Interviewer: The target is a C-type lysozyme inhibitor domain-containing protein from Endozoicomonas.

Target sequence: MAEKQSERISTEGSAASNSERKAVTLAYDCEQGFHFIASIESDSNGASAWVFLPGETVKLPVVVSASGAKFSNGKITYWSSKDEALLEYNGKEYKQCKVNRKQSIWEDAKLRGVDFRAVGNEPGWTLEIRNSEQILFVTNYGQDRYTFTAPEPVSNAATGSTEYKASADGNTLLVTLEGKRCDDTMADDESYPTTVTIQFDGRHYMGCGMPLH

Starting minibinder: QYFAKPNLDGSYPFRFGGIILAVYLDKNKDLILLFYDKKDKEHKIKLPEDITFKEIKEIVKSYL

Computed backbone of the complex, before any changes:
């Protein structure tokens, strides 16, 4: 099969493409089944952390610490170091919070404004849809990136499917989402609510995905 | 479409219009929309139980 090299790969279709904004999204698994999500954002004016907790969400300013990154409003404290964290919340201390790398990827997509994310194998690919904005299709194990203006999708309630049809820079893309369970046994052994097929420049890709909203 | 199930932390974070949004059930079982606008001002808005994400995005557009 002949492969065509992409002419241009661009990240400039995103509102967050400017290099001055830095964000790190981390999902944590803690003791006793407790878990939370943090997003550390920094710019020229300083740093803060969003912390998403059961029944409460807070934005915490950075505070001085000897190591790692510490954020607190005097009531809730999030202290991150490497792949671990301490959380003080509701009068409790969670000292054994460990980064969940797989979940962090999906939560990061939510915080980048992605409405739907899909993944596939052999070859490795990802698809991210930001409705009314952008579709990002990444193929060849991360090496080739293609950006499309996100069209209005066409849905068929009788078949439970939704289609996105787009063209950009000489490439054509048809994404079909089906509300059919999809098991990704090759990569992360996860079950997804959506089966995804992609036709890209005459090539066929299959995988699994999940709406993030 | 229904709300996605709450993630494991009981909150549903996402970004729209360059702003981070959080949708969560508080201690009173009220559905809350929390965000900070461009001037870093906090907004907490109690949402109807049957609100959709499309409707939430429309609310936020008025602050962009």
């Amino acid at each position: 099969m002949a492969e065509k090299q992409s002419e241009r790969i661009s990240t400039e279709g995103s509102a967050a493409s400017n290099s001055e904004r830095k964000a790190v999204t981390l999902a944590y698994d803690c003791e006793q089944g407790f878990h939370f999500i943090a997003s550390i954002e920094s710019d020229s004016n300083g740093a803060s952390a969003w912390v998403f907790l059961p029944g409460e969400t807070v934005k915490l300013p950075v505070v001085v610490s000897a190591s790692g990154a510490k954020f607190s409003n005097g009531k809730i404290t999030y202290w991150s170091s490497k792949d671990e964290a301490l959380l003080e919340y509701n009068g409790k201390e969670y000292k054994q919070c460990k980064v969940n790398r797989k979940q962090s990827i999906w939560e990061d997509a939510k915080l980048r404004g992605v409405d739907f994310r899909a993944v596939g194998n052999e070859p490795g690919w990802t698809l991210e849809i930001r409705n009314s904005e952008q579709i990002l299709f990444v193929t060849n194990y991360g090496q080739d990136r293609y950006t499309f203006t996100a069209p209005e999708p066409v849905s068929n309630a009788a078949t439970g499917s939704t289609e996105y049809k787009a063209s950009a820079d000489g490439n054509t893309l048809l994404v079909t989402l089906e509300g059919k369970r999809c098991d990704d046994t090759m990569a992360d052994d996860e079950s997804y609510p959506t089966t995804v097929t992609i036709q890209f420049d005459g090539r066929h890709y299959m995988g699994c995905g999940m709406p993030l909203h | 479409q229904y709300f996605a199930k709450p993630n494991l932390d009981g909150s549903y974070p996402f970004r729209f219009g360059g702003i981070i949004l959080a949708v969560y059930l508080d201690k009173n079982k009220d559905l809350i929309l929390l965000f900070y606008d461009k001037k870093d001002k906090e907004h907490k808005i109690k949402l109807p139980e049957d609100i959709t994400f499309k409707e939430i995005k429309e609310i936020v557009k008025s602050y962009l």

Designer: Every structure and binding change here is a computer prediction, with nothing measured in the lab.

Interviewer: The first candidate changes the binder's N to Q at position 7 and I to A at position 20. N7 has no steady contact, while I20 rests against the target's W50, F52 and L111. What happens?

Designer: Predicted binding is sharply reduced, and the binder cannot be placed with confidence. Alanine probably leaves that hydrophobic patch poorly covered, though the two mutations are not separated. The starting design remains the current lead.

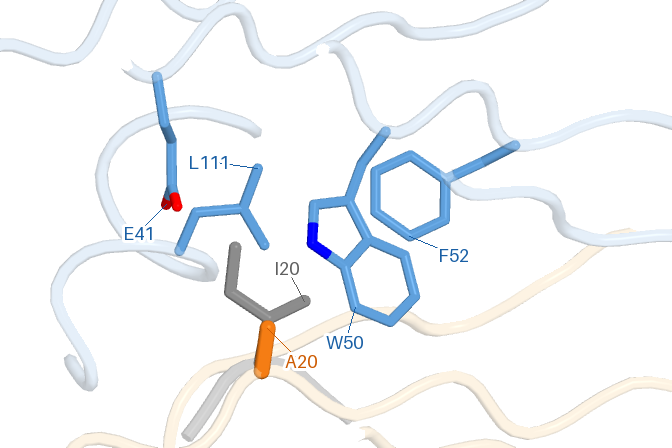
I to A at position 20, laid onto the starting pose near target W50, F52 and L111, with the old side chain gray, the new one orange and target residues blue. The close-ups each come from a single predicted structure, whose polar contacts are dashed; some don't hold up in repeat predictions, and the text doesn't count them.

Interviewer: What about L to F at position 34? That leucine, on the binder's third strand, touches target W50 and T57.

Designer: It comes out far ahead in the prediction and becomes the current lead. F34 keeps T57 but leaves W50, the pose shifts, and binder S11 and Y12 lose hydrogen bonds. The larger ring may seat the binder better, but the contacts alone do not explain the gain.

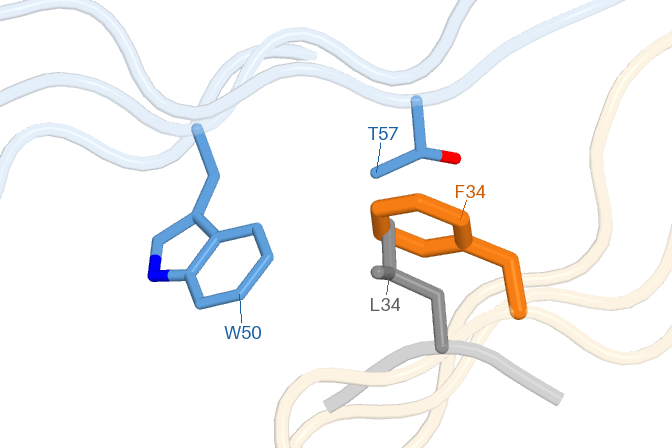
L to F at position 34, with target W50 and T57.

Interviewer: Next come Y to Q at position 12, F to W at 14, F to E at 34 and Y to H at 36. On the target, Y12 touches K110 and hydrogen-bonds to L212's backbone, F14 meets K110 and H213, F34 meets T57, and Y36 meets W50.

Designer: Predicted binding is reduced. Q12 hydrogen-bonds to K110, W14 to L212's backbone and E34 to T57's backbone, while H36 stays on W50. Those bonds may not repay the loss of aromatic surface at 12 and 34, but no single mutation can be blamed.

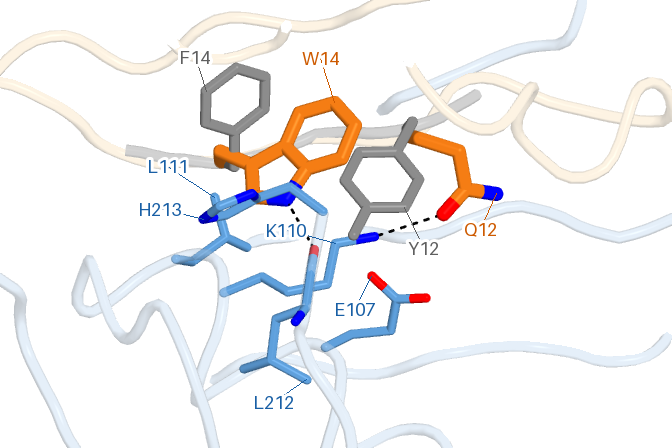
F to W at position 14 and Y to Q at 12, with target K110, L212 and H213.

Interviewer: And Y to H at position 24 alone? This second-strand tyrosine lies against target G55 and E56.

Designer: That falls behind the current lead in the prediction. H24 keeps both contacts and adds a hydrogen bond to G55's backbone. I infer that tyrosine's broader ring covers this turn better, and that the coverage matters more than the bond.

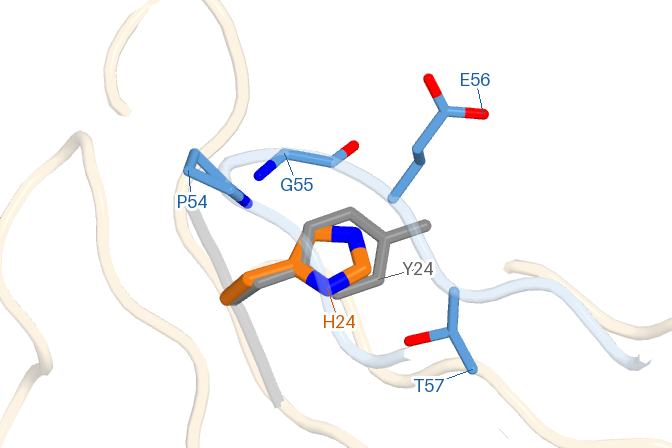
Y to H at position 24, with target G55, E56 and T57.

Interviewer: Take P to G at position 13, R to L at 15, A to M at 22 and L to K at 25. P13 touches target I37 and F52. R15 hydrogen-bonds to the backbone of target K110 and L111 and lies against R21, L111 and R112. A22 meets target F52 and T57, and L25 grazes P54 and G55.

Designer: Predicted binding is greatly reduced, with no reliable pose. Glycine could loosen the first strand, leucine lacks arginine's polar tip, and methionine could crowd a spot that fits alanine. Any of these might contribute.

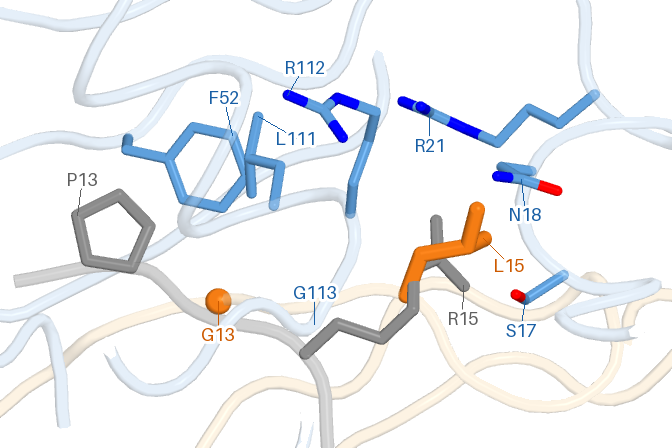
R to L at position 15 and P to G at 13, with target R21, F52, L111 and R112.

Interviewer: Suppose the same R15 and A22 change on their own, R to M at position 15 and A to L at 22?

Designer: This candidate lands far behind in the prediction, again without a trustworthy pose. Both it and the previous one remove the arginine and enlarge residue 22, so I cannot tell whether lost contacts near target L111 or crowding near F52 matters more.

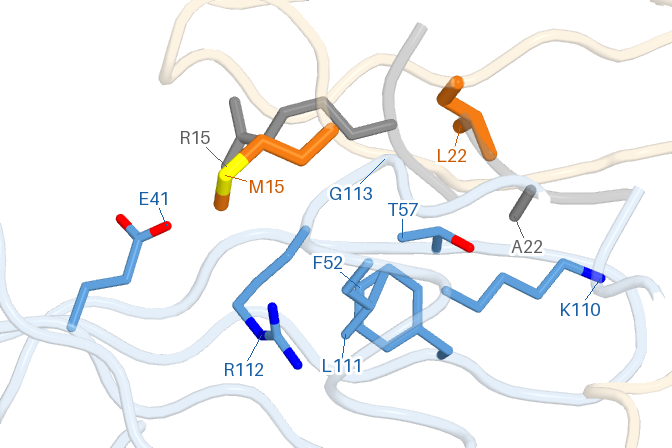
R to M at position 15 and A to L at 22, with target F52, T57, K110, L111 and R112.

Interviewer: How about D to N at position 9 and L to E at 25? D9 sits in a loop without a steady partner, and L25 only brushes target P54 and G55.

Designer: Predicted binding is improved, and the current lead takes both mutations. N9 reaches target H35, while E25 stays peripheral. Binder Y2 now touches target P211, and binder K57 hydrogen-bonds to H213's backbone. Neutralizing residue 9 may ease its approach, though either mutation could be responsible.

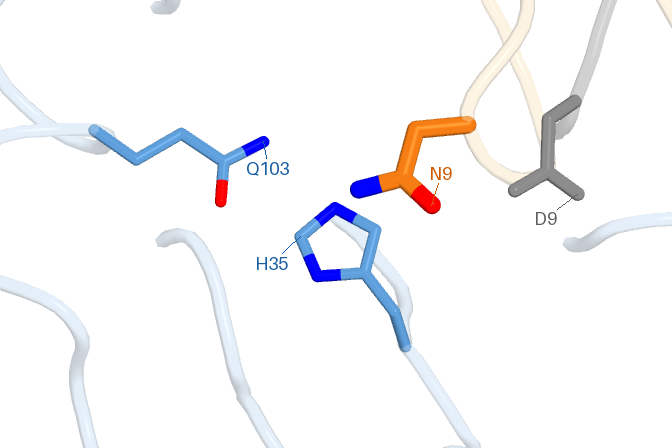
D to N at position 9, with target H35 and Q103.

Interviewer: Now Y to R at position 2, F to L at 14, Y to L at 36 and F to L at 53. On the target, Y2 touches P211, F14 touches K110 and H213, Y36 touches W50, and F53, from the binder's second helix, touches H213.

Designer: The prediction puts it well behind. R2 finds no steady partner, L14 only skims K110 and L111, and binder K57 loses H213. L36 and L53 keep their partners, with L36 adding target K59. Removing so many rings probably thins the packing, especially around the target's C-terminus.

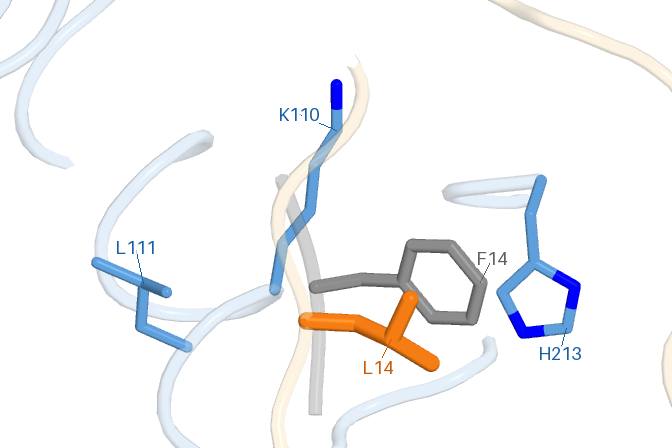
F to L at position 14, with target K110, L111 and H213.

Interviewer: Another candidate has Y to E at position 2, S to V at 11, L to V at 47 and F to Y at 53. Loop residue S11 touches target F52, L47 has no steady contact, and Y2 and F53 meet P211 and H213 as before.

Designer: Predicted binding is reduced by a wide margin. V11 reaches target L53 as well as F52, and Y53 keeps H213. However, E2 and V47 hold nothing steadily, and binder K57 lets go of H213. The cost might lie at position 2 or in the binder's own packing around 47.

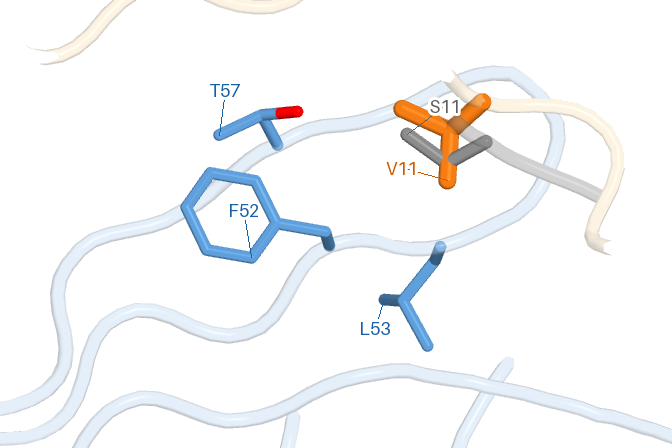
S to V at position 11, with target F52, L53 and T57.

Interviewer: What of Y to F at position 2 with Y to N at 24? Those tyrosines contact target P211 and the G55–E56 turn, respectively.

Designer: It comes out behind in the prediction. F2 moves to another target patch, around S161, T162 and L177 to G179. N24 stays on the turn and hydrogen-bonds to target T57. As with histidine there, a smaller residue with an added bond seems a poor trade, though the displaced F2 may also matter.

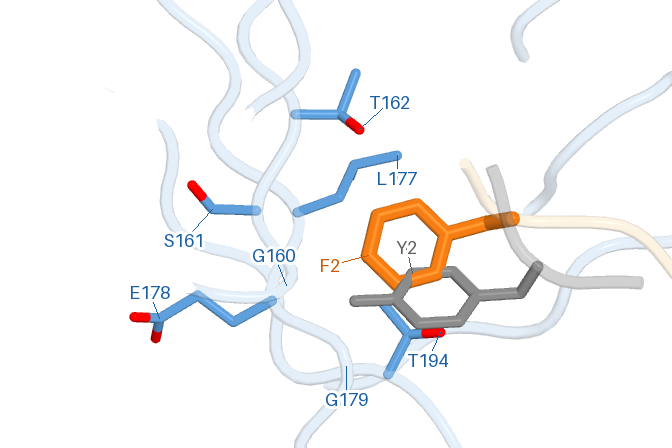
Y to F at position 2, with target S161, T162, L177, E178 and G179.

Interviewer: Consider R to K at position 15, L to Y at 21, E to V at 25 and Y to F at 36. R15 holds the target's K110 to R112 stretch, L21 grazes F52, E25 grazes P54 and G55, and Y36 lies on W50.

Designer: Predicted binding is strongly reduced. K15 keeps the backbone-to-backbone bond with K110 but loses the bond to L111 and the contact with R112. Y21 has no steady contact, V25 remains marginal, and F36 touches target W50 and K59. Positive charge alone may not replace arginine, although the other mutations cloud that reading.

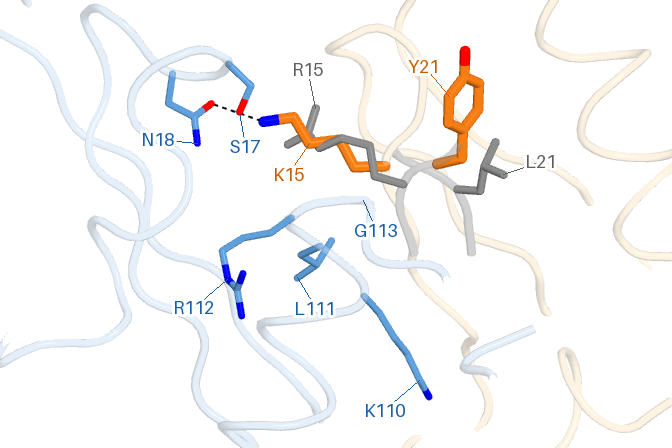
R to K at position 15 and L to Y at 21, with target K110, L111 and R112.

Interviewer: And S to K at position 11 with F to Y at 14? S11 is on target F52, and F14 on K110 and H213.

Designer: This one trails far behind in the prediction. Y14 makes new hydrogen bonds to target G113, V114 and D115, but the pose shifts. K11 leaves F52 for H213, and binder Y12 loses K110 and its bond to L212. A long charged residue may suit the F52 surface badly, or the new hydroxyl may pull the strand aside.

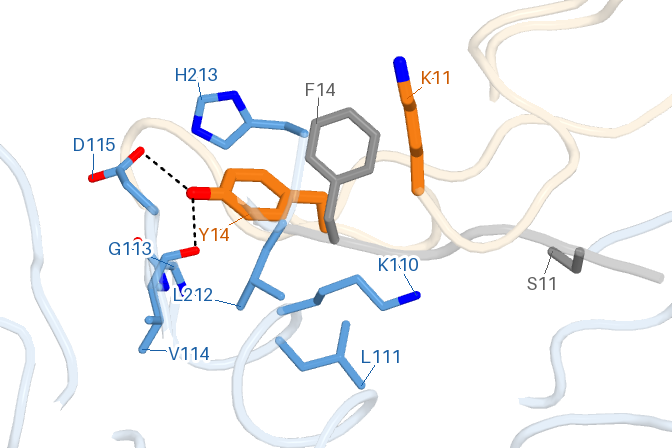
F to Y at position 14 and S to K at 11, with target G113, V114, D115 and H213.

Interviewer: Then there is Y to Q at position 12, F to S at 14, E to T at 25 and F to H at 34. On the target, Y12 holds K110 and L212, F14 holds K110 and H213, E25 skims P54 and G55, and F34 rests on T57.

Designer: Predicted binding is much reduced. Q12 has no steady contact and T25 hardly any, while S14 hydrogen-bonds to H213 and H34 to T57's backbone. The pose moves, and binder R15 loses its backbone pairing with K110. The large aromatics probably help hold the strands in place.

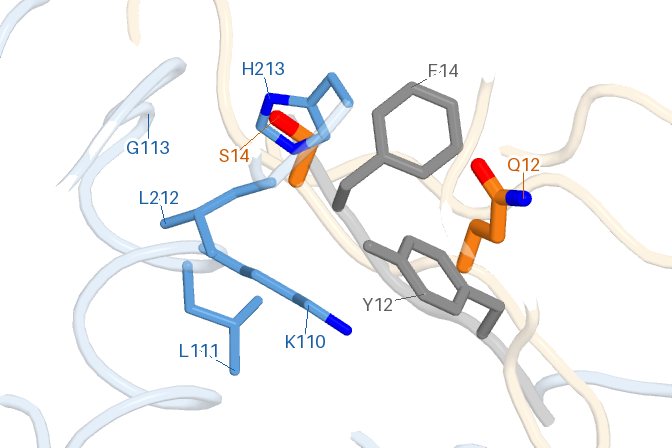
F to S at position 14 and Y to Q at 12, with target K110, L212 and H213.

Interviewer: What about Y to R at position 2, S to V at 11, F to Y at 53 and S to K at 62? Y2, S11 and F53 touch target P211, F52 and H213, respectively, and S62 has no steady partner.

Designer: It ends up behind in the prediction. V11 again spans F52 and L53, and Y53 stays on H213. R2 and K62 make no steady contact, and binder F14 loses K110 and H213. Every candidate replacing Y2 has done worse, which hints at a role for it, but it never changes alone.

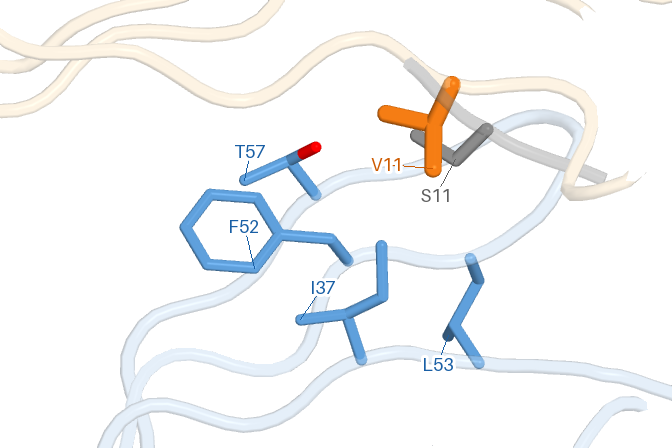
S to V at position 11, with target I37, F52, L53 and T57.

Interviewer: Try P to E at position 6, S to V at 11, E to Q at 49 and F to Y at 53. P6 and E49 lack steady contacts, while S11 meets target F52 and F53 meets target H213.

Designer: Predicted binding is improved, making this the current lead. V11 covers F52 and L53, plausibly a good hydrophobic match, and Y53 keeps H213. Binder N7 gains H213, Y12 settles against L212 and A22 against T57, while Y2 and F14 lose their contacts. E6 and Q49 have no steady partners. V11 and Y53 also appear in losing candidates, so the accompanying mutations matter, in ways the contacts do not explain.

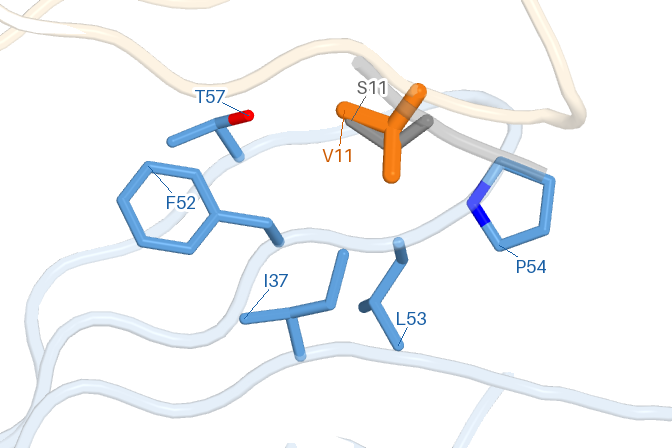
S to V at position 11, with target F52, L53, P54 and T57.

Interviewer: Which design is best overall?

Designer: That last one, which has a confidently modelled interface and comes out far ahead of the start in the prediction. It carries E6, N9, V11, E25, F34, Q49 and Y53.

Final sequence: QYFAKENLNGVYPFRFGGIILAVYEDKNKDLILFFYDKKDKEHKIKLPQDITYKEIKEIVKSYL

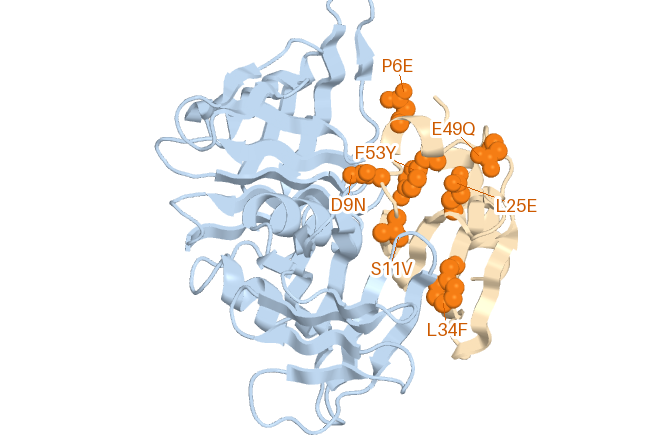
The final complex, with the target pale blue, the binder pale orange and side chains that differ from the start as orange spheres.

Interviewer: So what does this target want from a binder?

Designer: The predictions favor nonpolar cover for the target's W50, F52 and L53, supplied by binder V11, P13, I20, a small A22 and an aromatic Y36. They favor arginine at binder position 15 along target K110 to R112, with Y12 on K110 and L212 and a ring at 53 against H213. The clearest evidence, from single mutations, supports phenylalanine over leucine at 34, beside target T57, and tyrosine over histidine at 24, on the G55–E56 turn.

The cautions come mostly from combined mutations. The predictions favor keeping Y2 and F14, despite their lost contacts, and they disfavor shrinking residue 20, enlarging 22 or replacing R15. Above all, they argue against trading large aromatic rings for smaller polar side chains, even when that adds a hydrogen bond.